Mutations in a minibinder designed against a Flavobacterium ECF-type sigma factor sensor

The target is the sensor of an ECF-type sigma factor from Flavobacterium sp.

Target sequence: MEKIKAMKVAFITNELALTPDESAKFWPLYNDFETKQKTLRREMASSYKNRRQSGPMENLSEKDAAVALAKMEENEEQMHQLRRKFVADLRNVLPPAKILKLKKAEEDFNKKLLQQYREKARRR

Starting binder sequence: SVQEQLDRQIAILEKLQAARREYQRIYAETGSEEARRILDMLGNMIQMVYEKIYPLAEIFFPQ

A model of the two together, with the target as the first chain:
């Protein structure tokens, strides 16, 4: 995890052309956001698992279905609010053009990581 | 093995990414709120798979 995280930091810093000042302010915000996202994703996955353990969908009462739907809607709202806060915080640190590049930079890092893995596995 | 586990996660990732491409097309064509919710779900699942990939991939990347 430490190696991959360091690779990600270097890649995104380069892709967004973060200055030293931007980098010092961006990474604490990004890391806090990612931690909160991971927590919420685990809660969302737990909700899906609990539904499965209760049996097939057709065995749910209308009351149980309403509770599950409300929980799903609550989780979606929490994720939206988390993302809005993150972007709002970034507006104090980065120009909007760099904020817009973040999502693609994350995707490009992940693609590069898998490509490098495939090259290493092929050499074996 | 770690490589087998990693390859299984990559296979899952590829299926999720294919589904996301399809629902991105559907959302672009229809504006459907249900398609948007599925895209959000797929995005979350994709990130959870990367969370599993990263520690497995660590072995294959020296400093």
């Amino acid at each position: 995890m430490e190696k991959i995280k360091a690779m990600k930091v270097a890649f995104i810093t380069n892709e967004l052309a973060l200055t030293p000042d931007e980098s010092a302010k961006f990474w604490p915000l990004y890391n806090d956001f990612e931690t909160k996202q991971k927590t919420l994703r685990r809660e969302m996955a737990s909700s899906y698992k609990n539904r499965r353990q209760s049996g097939p969908m057709e065995n749910l009462s209308e009351k149980d279905a309403a509770v599950a739907l409300a929980k799903m809607e609550e989780n979606e709202e929490q994720m939206h609010q988390l993302r809005r806060k993150f972007v709002a915080d970034l507006r104090n640190v980065l120009p909007p053009a760099k904020i817009l590049k973040l999502k693609k930079a994350e995707e490009d890092f992940n693609k590069k990581l898998l490509q490098q893995y495939r090259e290493k596995a092929r050499r074996r | 093995s770690v490589q087998e586990q990693l390859d299984r996660q990559i296979a899952i990732l590829e299926k999720l990414q294919a589904a996301r491409r399809e629902y991105q097309r559907i959302y672009a064509e229809t504006g459907s709120e249900e398609a948007r919710r599925i895209l959000d779900m797929l995005g979350n699942m994709i990130q959870m798979v990367y969370e599993k990939i990263y520690p497995l991939a660590e072995i294959f990347f020296p400093q």

All structures and outcomes described here are computational predictions, not experimental measurements.

The first design mutates binder asparagine 44 to glutamine and outperforms the starting sequence in silico. Asn44, in the second helix, only rests against target Arg41, whereas Gln44 hydrogen-bonds to it and also reaches target Met79. The extra methylene probably supplies useful reach, and this design becomes the incumbent.

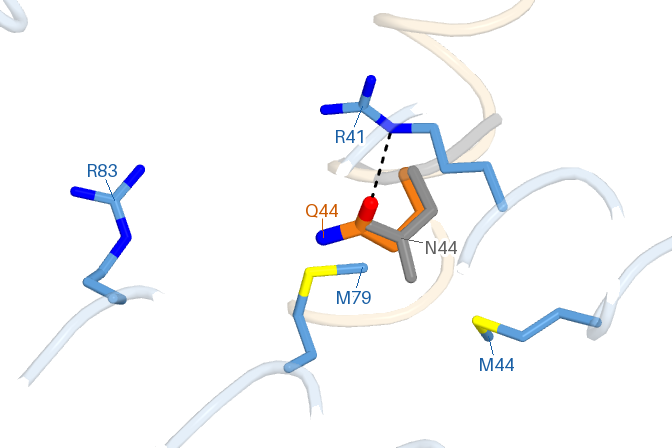
Asparagine 44 to glutamine with target Arg41, Met44, Met79 and Arg83, with the old side chain in gray, the new in orange and target residues in blue. Here and below, any dashes link polar atoms that lie close in one sampled model; the discussion ignores those that don't recur across predictions.

With leucine 6 to arginine, the binder underperforms the incumbent by a wide margin. Leu6, in the first helix, packs against target Tyr117, and a charged side chain may suit this nonpolar contact poorly. The mutant cannot be placed reliably on the target, however, so its contacts are unknown.

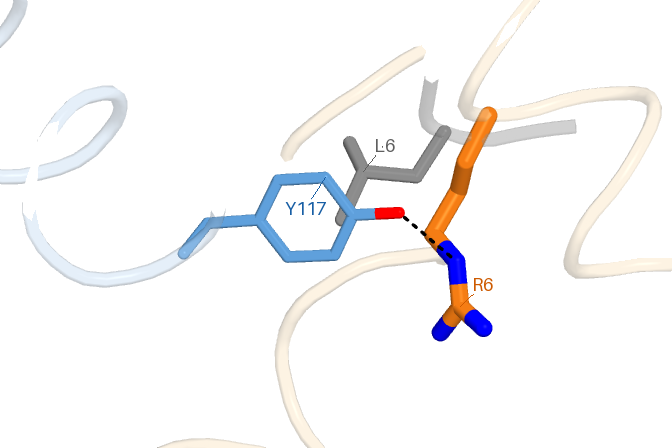
Leucine 6 to arginine with target Tyr117.

Mutating tyrosine 50 to tryptophan leaves performance essentially unchanged. Both rings lie against target Asn110 and Leu114, and although binder Tyr54 gains packing on Asn110, the incumbent stands.

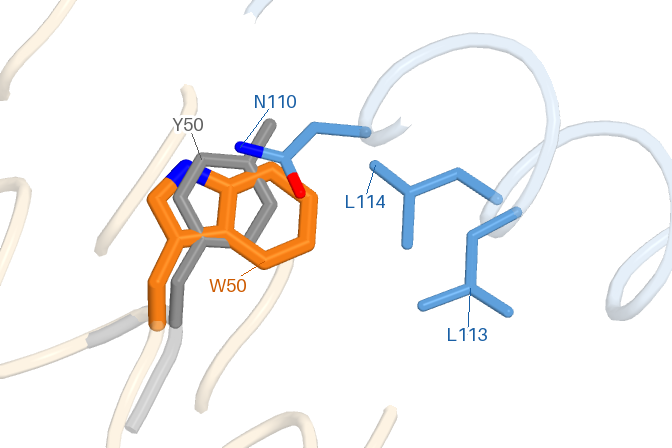
Tyrosine 50 to tryptophan with target Asn110, Leu113 and Leu114.

Tyrosine 50 to phenylalanine also performs on a par with the incumbent and is not retained. Phe50 touches the same target residues, which suggests that the ring does the work and the hydroxyl is dispensable.

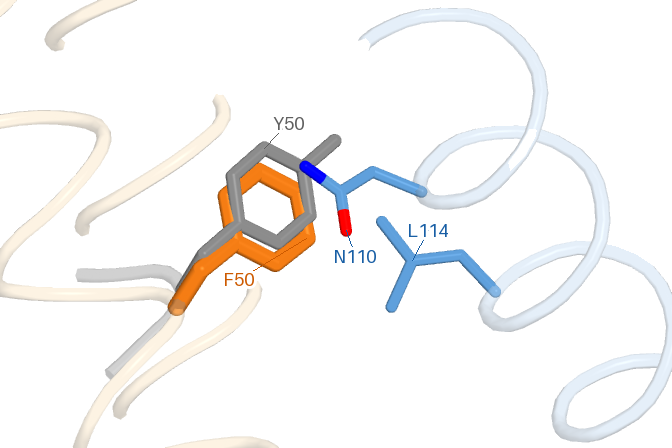
Tyrosine 50 to phenylalanine with target Asn110 and Leu114.

A design combining leucine 6 to phenylalanine, glutamate 58 to serine and phenylalanine 60 to aspartate underperforms severely. Binder Glu58 hydrogen-bonds to the backbone of target Met1, Lys3 and Ile4, a region that the short serine only grazes. Phe6 and Asp60 both still touch target Tyr117, and Asp60 adds hydrogen bonds, but binder Asp7 and Ile10 lose their hold on that tyrosine. Either loss could matter, and a new salt bridge from binder Arg20 to target Glu107 does not compensate.

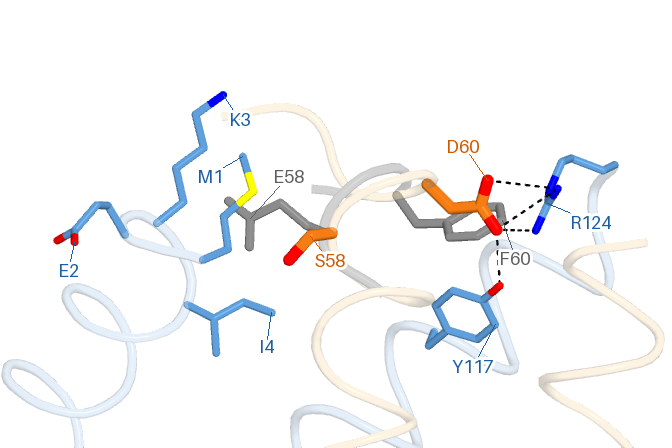
Glutamate 58 to serine and phenylalanine 60 to aspartate with target Met1 to Ile4, Tyr117 and Arg124.

Glutamate 51 to phenylalanine underperforms in silico. Binder Glu51 packs against target Lys38 and forms a salt bridge with target Arg41, while the phenyl ring merely brushes Arg41. Loss of the charge pair in this basic patch is the likely cause.

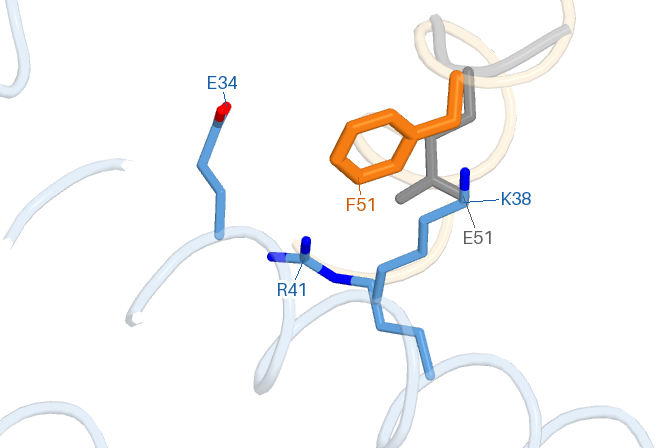
Glutamate 51 to phenylalanine with target Glu34, Lys38 and Arg41.

Together, glutamine 5 to methionine, glutamine 44 to asparagine and glutamine 63 to glutamate underperform the incumbent. Binder position 5 has no stable contact in either form, and position 63 stays at the fringe of target Lys3. The restored Asn44 trades target Arg41 and Met79 for packing on target Met44 and a hydrogen bond to target Arg83. This reversal of the earlier gain is the likeliest explanation, though it is not isolated here.

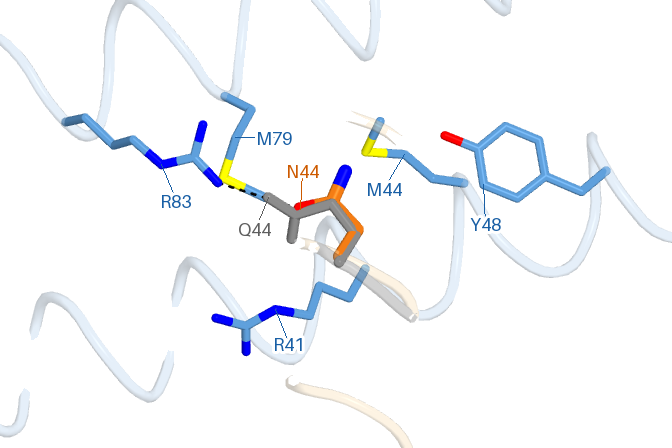
Glutamine 44 to asparagine with target Arg41, Met44, Tyr48, Met79 and Arg83.

A design carrying arginine 37 to tryptophan, glutamate 51 to asparagine and glutamate 58 to glutamine underperforms heavily. Binder Trp37 scarcely meets target Glu76, with which the arginine forms a salt bridge, and Asn51 keeps target Lys38 but loses the bridge to Arg41. Gln58 still hydrogen-bonds to the target's N-terminal backbone, now at Met1, Glu2 and Lys3. Every mutation removes a charge, so weaker electrostatic pairing is plausible, but their shares cannot be separated.

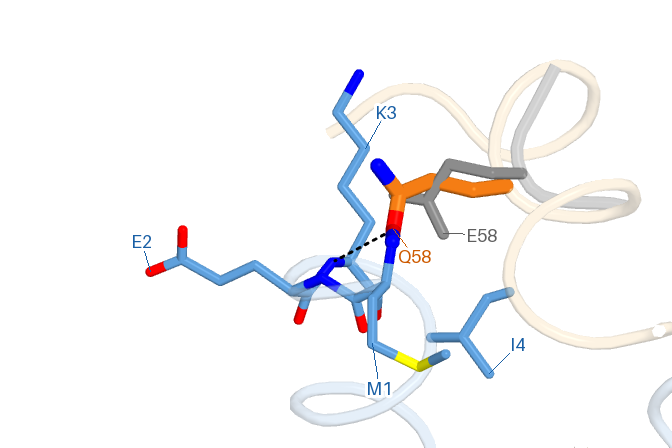
Glutamate 58 to glutamine with target Met1, Glu2, Lys3 and Ile4.

On its own, glutamine 63 to glutamate makes no appreciable difference and is not kept. The binder's C-terminal residue now packs against target Lys3 but forms no salt bridge. This mutation is therefore unlikely to explain the earlier decline of the design that contained it.

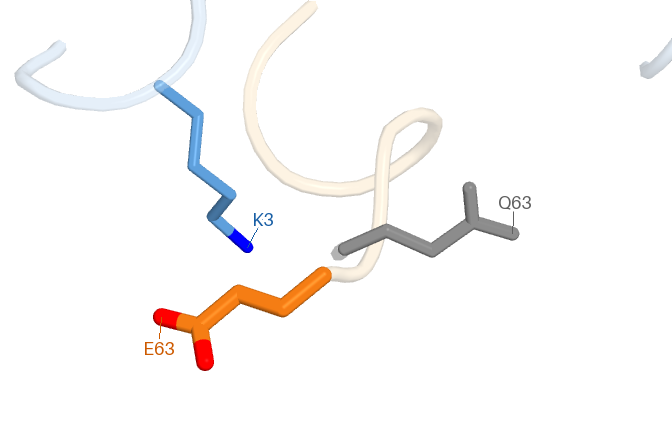
Glutamine 63 to glutamate with target Lys3.

The combination of glutamine 47 to lysine, tyrosine 50 to tryptophan and proline 62 to alanine outperforms the incumbent in silico and replaces it, carrying Gln44 forward. Binder Lys47 and Trp50 keep their predecessors' contacts, with target Arg41 and with Asn110 and Leu114 respectively, while Ala62 gives up a marginal touch on target Lys3. Elsewhere, binder Gln3 gains packing and a backbone hydrogen bond with target Tyr117, and binder Tyr54 packs on Asn110, but binder Phe61 leaves target Ile4, Met7 and Leu113. Trp50 alone was neutral, and the contacts do not reveal which mutation produces the gain.

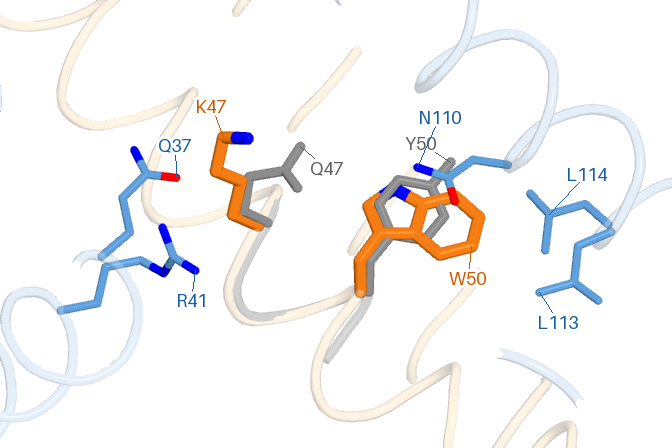
Tyrosine 50 to tryptophan and glutamine 47 to lysine with target Gln37, Arg41, Asn110, Leu113 and Leu114.

Glutamine 44 to tyrosine roughly matches the new incumbent, which stays. The ring gives up the hydrogen bond to target Arg41 but packs against target Arg41, Met44 and Met79, and binder Glu51 gains a salt bridge to target Arg42. Reach toward Met79, which glutamine and tyrosine share and asparagine lacks, may matter more than that hydrogen bond.

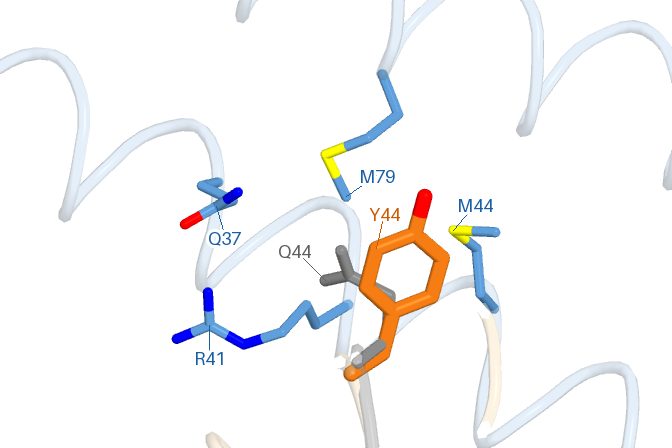
Glutamine 44 to tyrosine with target Gln37, Arg41, Met44 and Met79.

Introducing lysine 47 to glutamate, glutamate 51 to aspartate and glutamate 58 to aspartate has little net effect, and the mutations are not adopted. Binder Glu47 still packs on target Arg41, Asp51 preserves the salt bridge to it, and Asp58 keeps the N-terminal backbone hydrogen bonds. Shorter acids thus appear adequate. The design holds level even though binder Arg37 loses its bridge to target Glu76 and binder Gln44 shifts from Arg41 to target Met44.

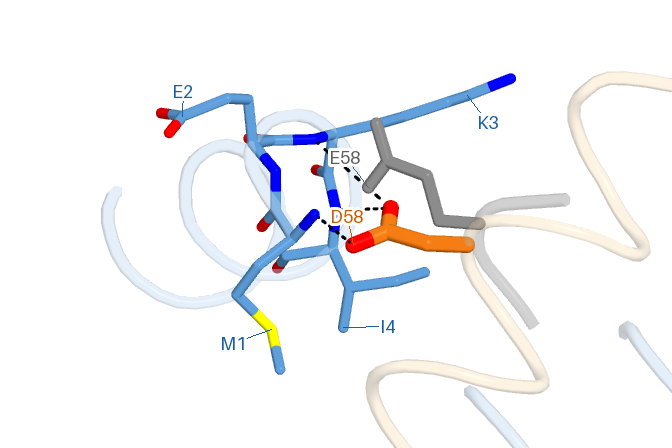
Glutamate 58 to aspartate with target Met1, Glu2, Lys3 and Ile4.

With aspartate 7 to serine, tyrosine 54 to phenylalanine and glutamate 58 to lysine, the binder underperforms markedly. Its Ser7 preserves the hydrogen bond to target Tyr117. Lacking a hydroxyl, Phe54 loses the hydrogen bond to target Asn110, along with packing on Ile4, Phe109 and Asn110. Lys58 cannot accept hydrogen bonds from backbone amides and touches only target Met1. These neighboring losses probably account for the decline, in unknown proportion.

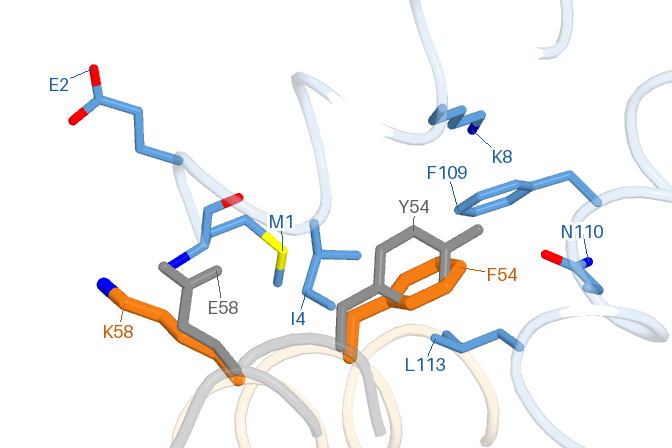
Tyrosine 54 to phenylalanine and glutamate 58 to lysine with target Met1, Glu2, Ile4, Lys8, Phe109, Asn110 and Leu113.

Lysine 47 to leucine, glutamate 51 to glutamine and phenylalanine 60 to leucine jointly underperform by a large margin. Binder Leu47 still lies against target Arg41, but Gln51 reduces the salt bridge there to a hydrogen bond. Leu60 keeps target Tyr117 and makes a backbone hydrogen bond with Lys120, yet loses the ring's packing on Lys120 and Ala121. Binder Gln3 also loses its hydrogen bond to Tyr117. The missing charge and the missing ring are both plausible causes.

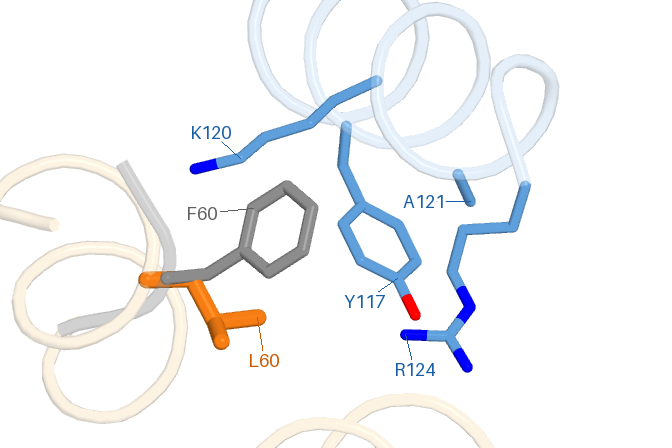
Phenylalanine 60 to leucine with target Tyr117, Lys120, Ala121 and Arg124.

The design with glutamate 14 to tyrosine, phenylalanine 60 to threonine and phenylalanine 61 to serine substantially underperforms the incumbent. Binder Tyr14 finds no lasting partner in place of the salt bridge to target Arg118. The two phenylalanines cover target Gln116, Tyr117, Lys120 and Ala121, a surface that their small polar replacements all but abandon. The binder shifts position, and its Gln3 and Arg37 lose their interactions with target Tyr117 and the salt bridge to Glu76 respectively, suggesting that the replaced residues collectively hold it in place.

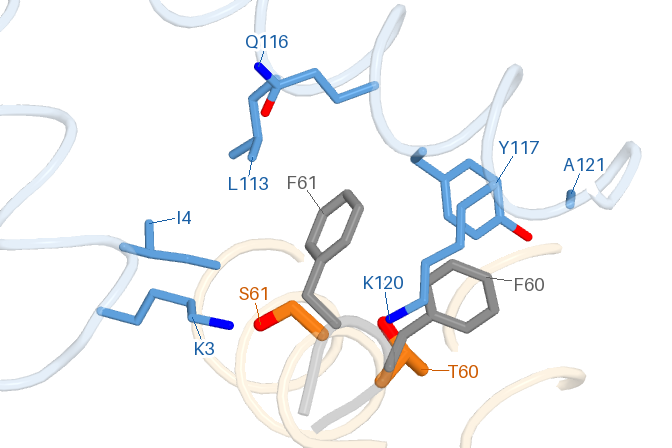
Phenylalanine 61 to serine and phenylalanine 60 to threonine with target Lys3, Ile4, Leu113, Gln116, Tyr117, Lys120 and Ala121.

Combining arginine 20 to glutamate, proline 55 to glutamate and glutamate 58 to aspartate gives performance comparable to the incumbent's, so the incumbent remains. Binder position 20 has no persistent contact either way, and Glu55 forfeits the proline's packing on target Met1. Asp58 retains backbone hydrogen bonds to target Lys3 and Ile4, again suggesting that either acid serves.

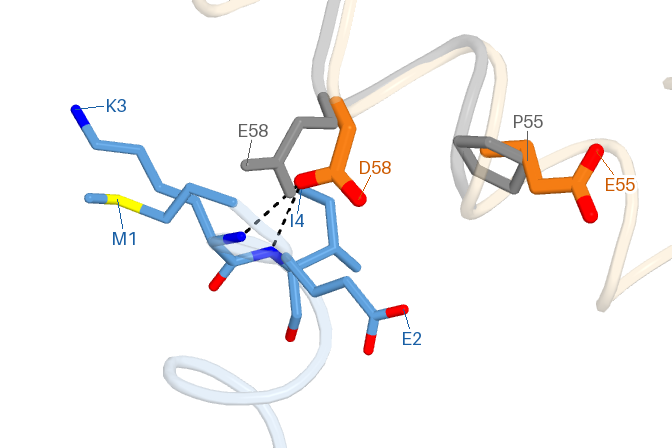
Glutamate 58 to aspartate and proline 55 to glutamate with target Met1, Glu2, Lys3 and Ile4.

The best design overall carries asparagine 44 to glutamine, glutamine 47 to lysine, tyrosine 50 to tryptophan and proline 62 to alanine. It outperforms the starting binder in silico, and its interface is predicted with confidence.

Final binder sequence: SVQEQLDRQIAILEKLQAARREYQRIYAETGSEEARRILDMLGQMIKMVWEKIYPLAEIFFAQ

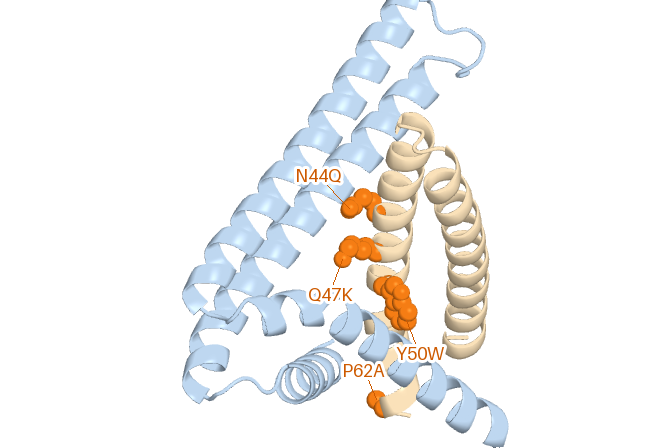
The final complex, with the target in pale blue, the binder in pale orange and side chains that differ from the start as orange spheres.

Around target Arg41, the predictions favor an acid at binder position 51 and a side chain at position 44 long enough to reach target Met79, such as glutamine or tyrosine. At the target's N-terminus they favor glutamate or aspartate at binder position 58, accepting backbone hydrogen bonds. Along the target's C-terminal helix they favor an aromatic ring at binder position 50, tyrosine at 54 against target Asn110, and phenylalanines at 60 and 61 against target Tyr117 and Lys120. The binder's first helix completes this surface, with Leu6, Asp7 and Ile10 on Tyr117 and Glu14 paired with target Arg118. Binder positions 20, 47, 55 and 63 appear more permissive.

The predictions disfavor arginine at binder position 6, loss of the negative charge at 51 or 58, and removal of the Tyr54 hydroxyl or the rings at 60 and 61. Of these, only the penalties at positions 6 and 51 are shown by single mutations, and the rest are inferred from designs with several changes.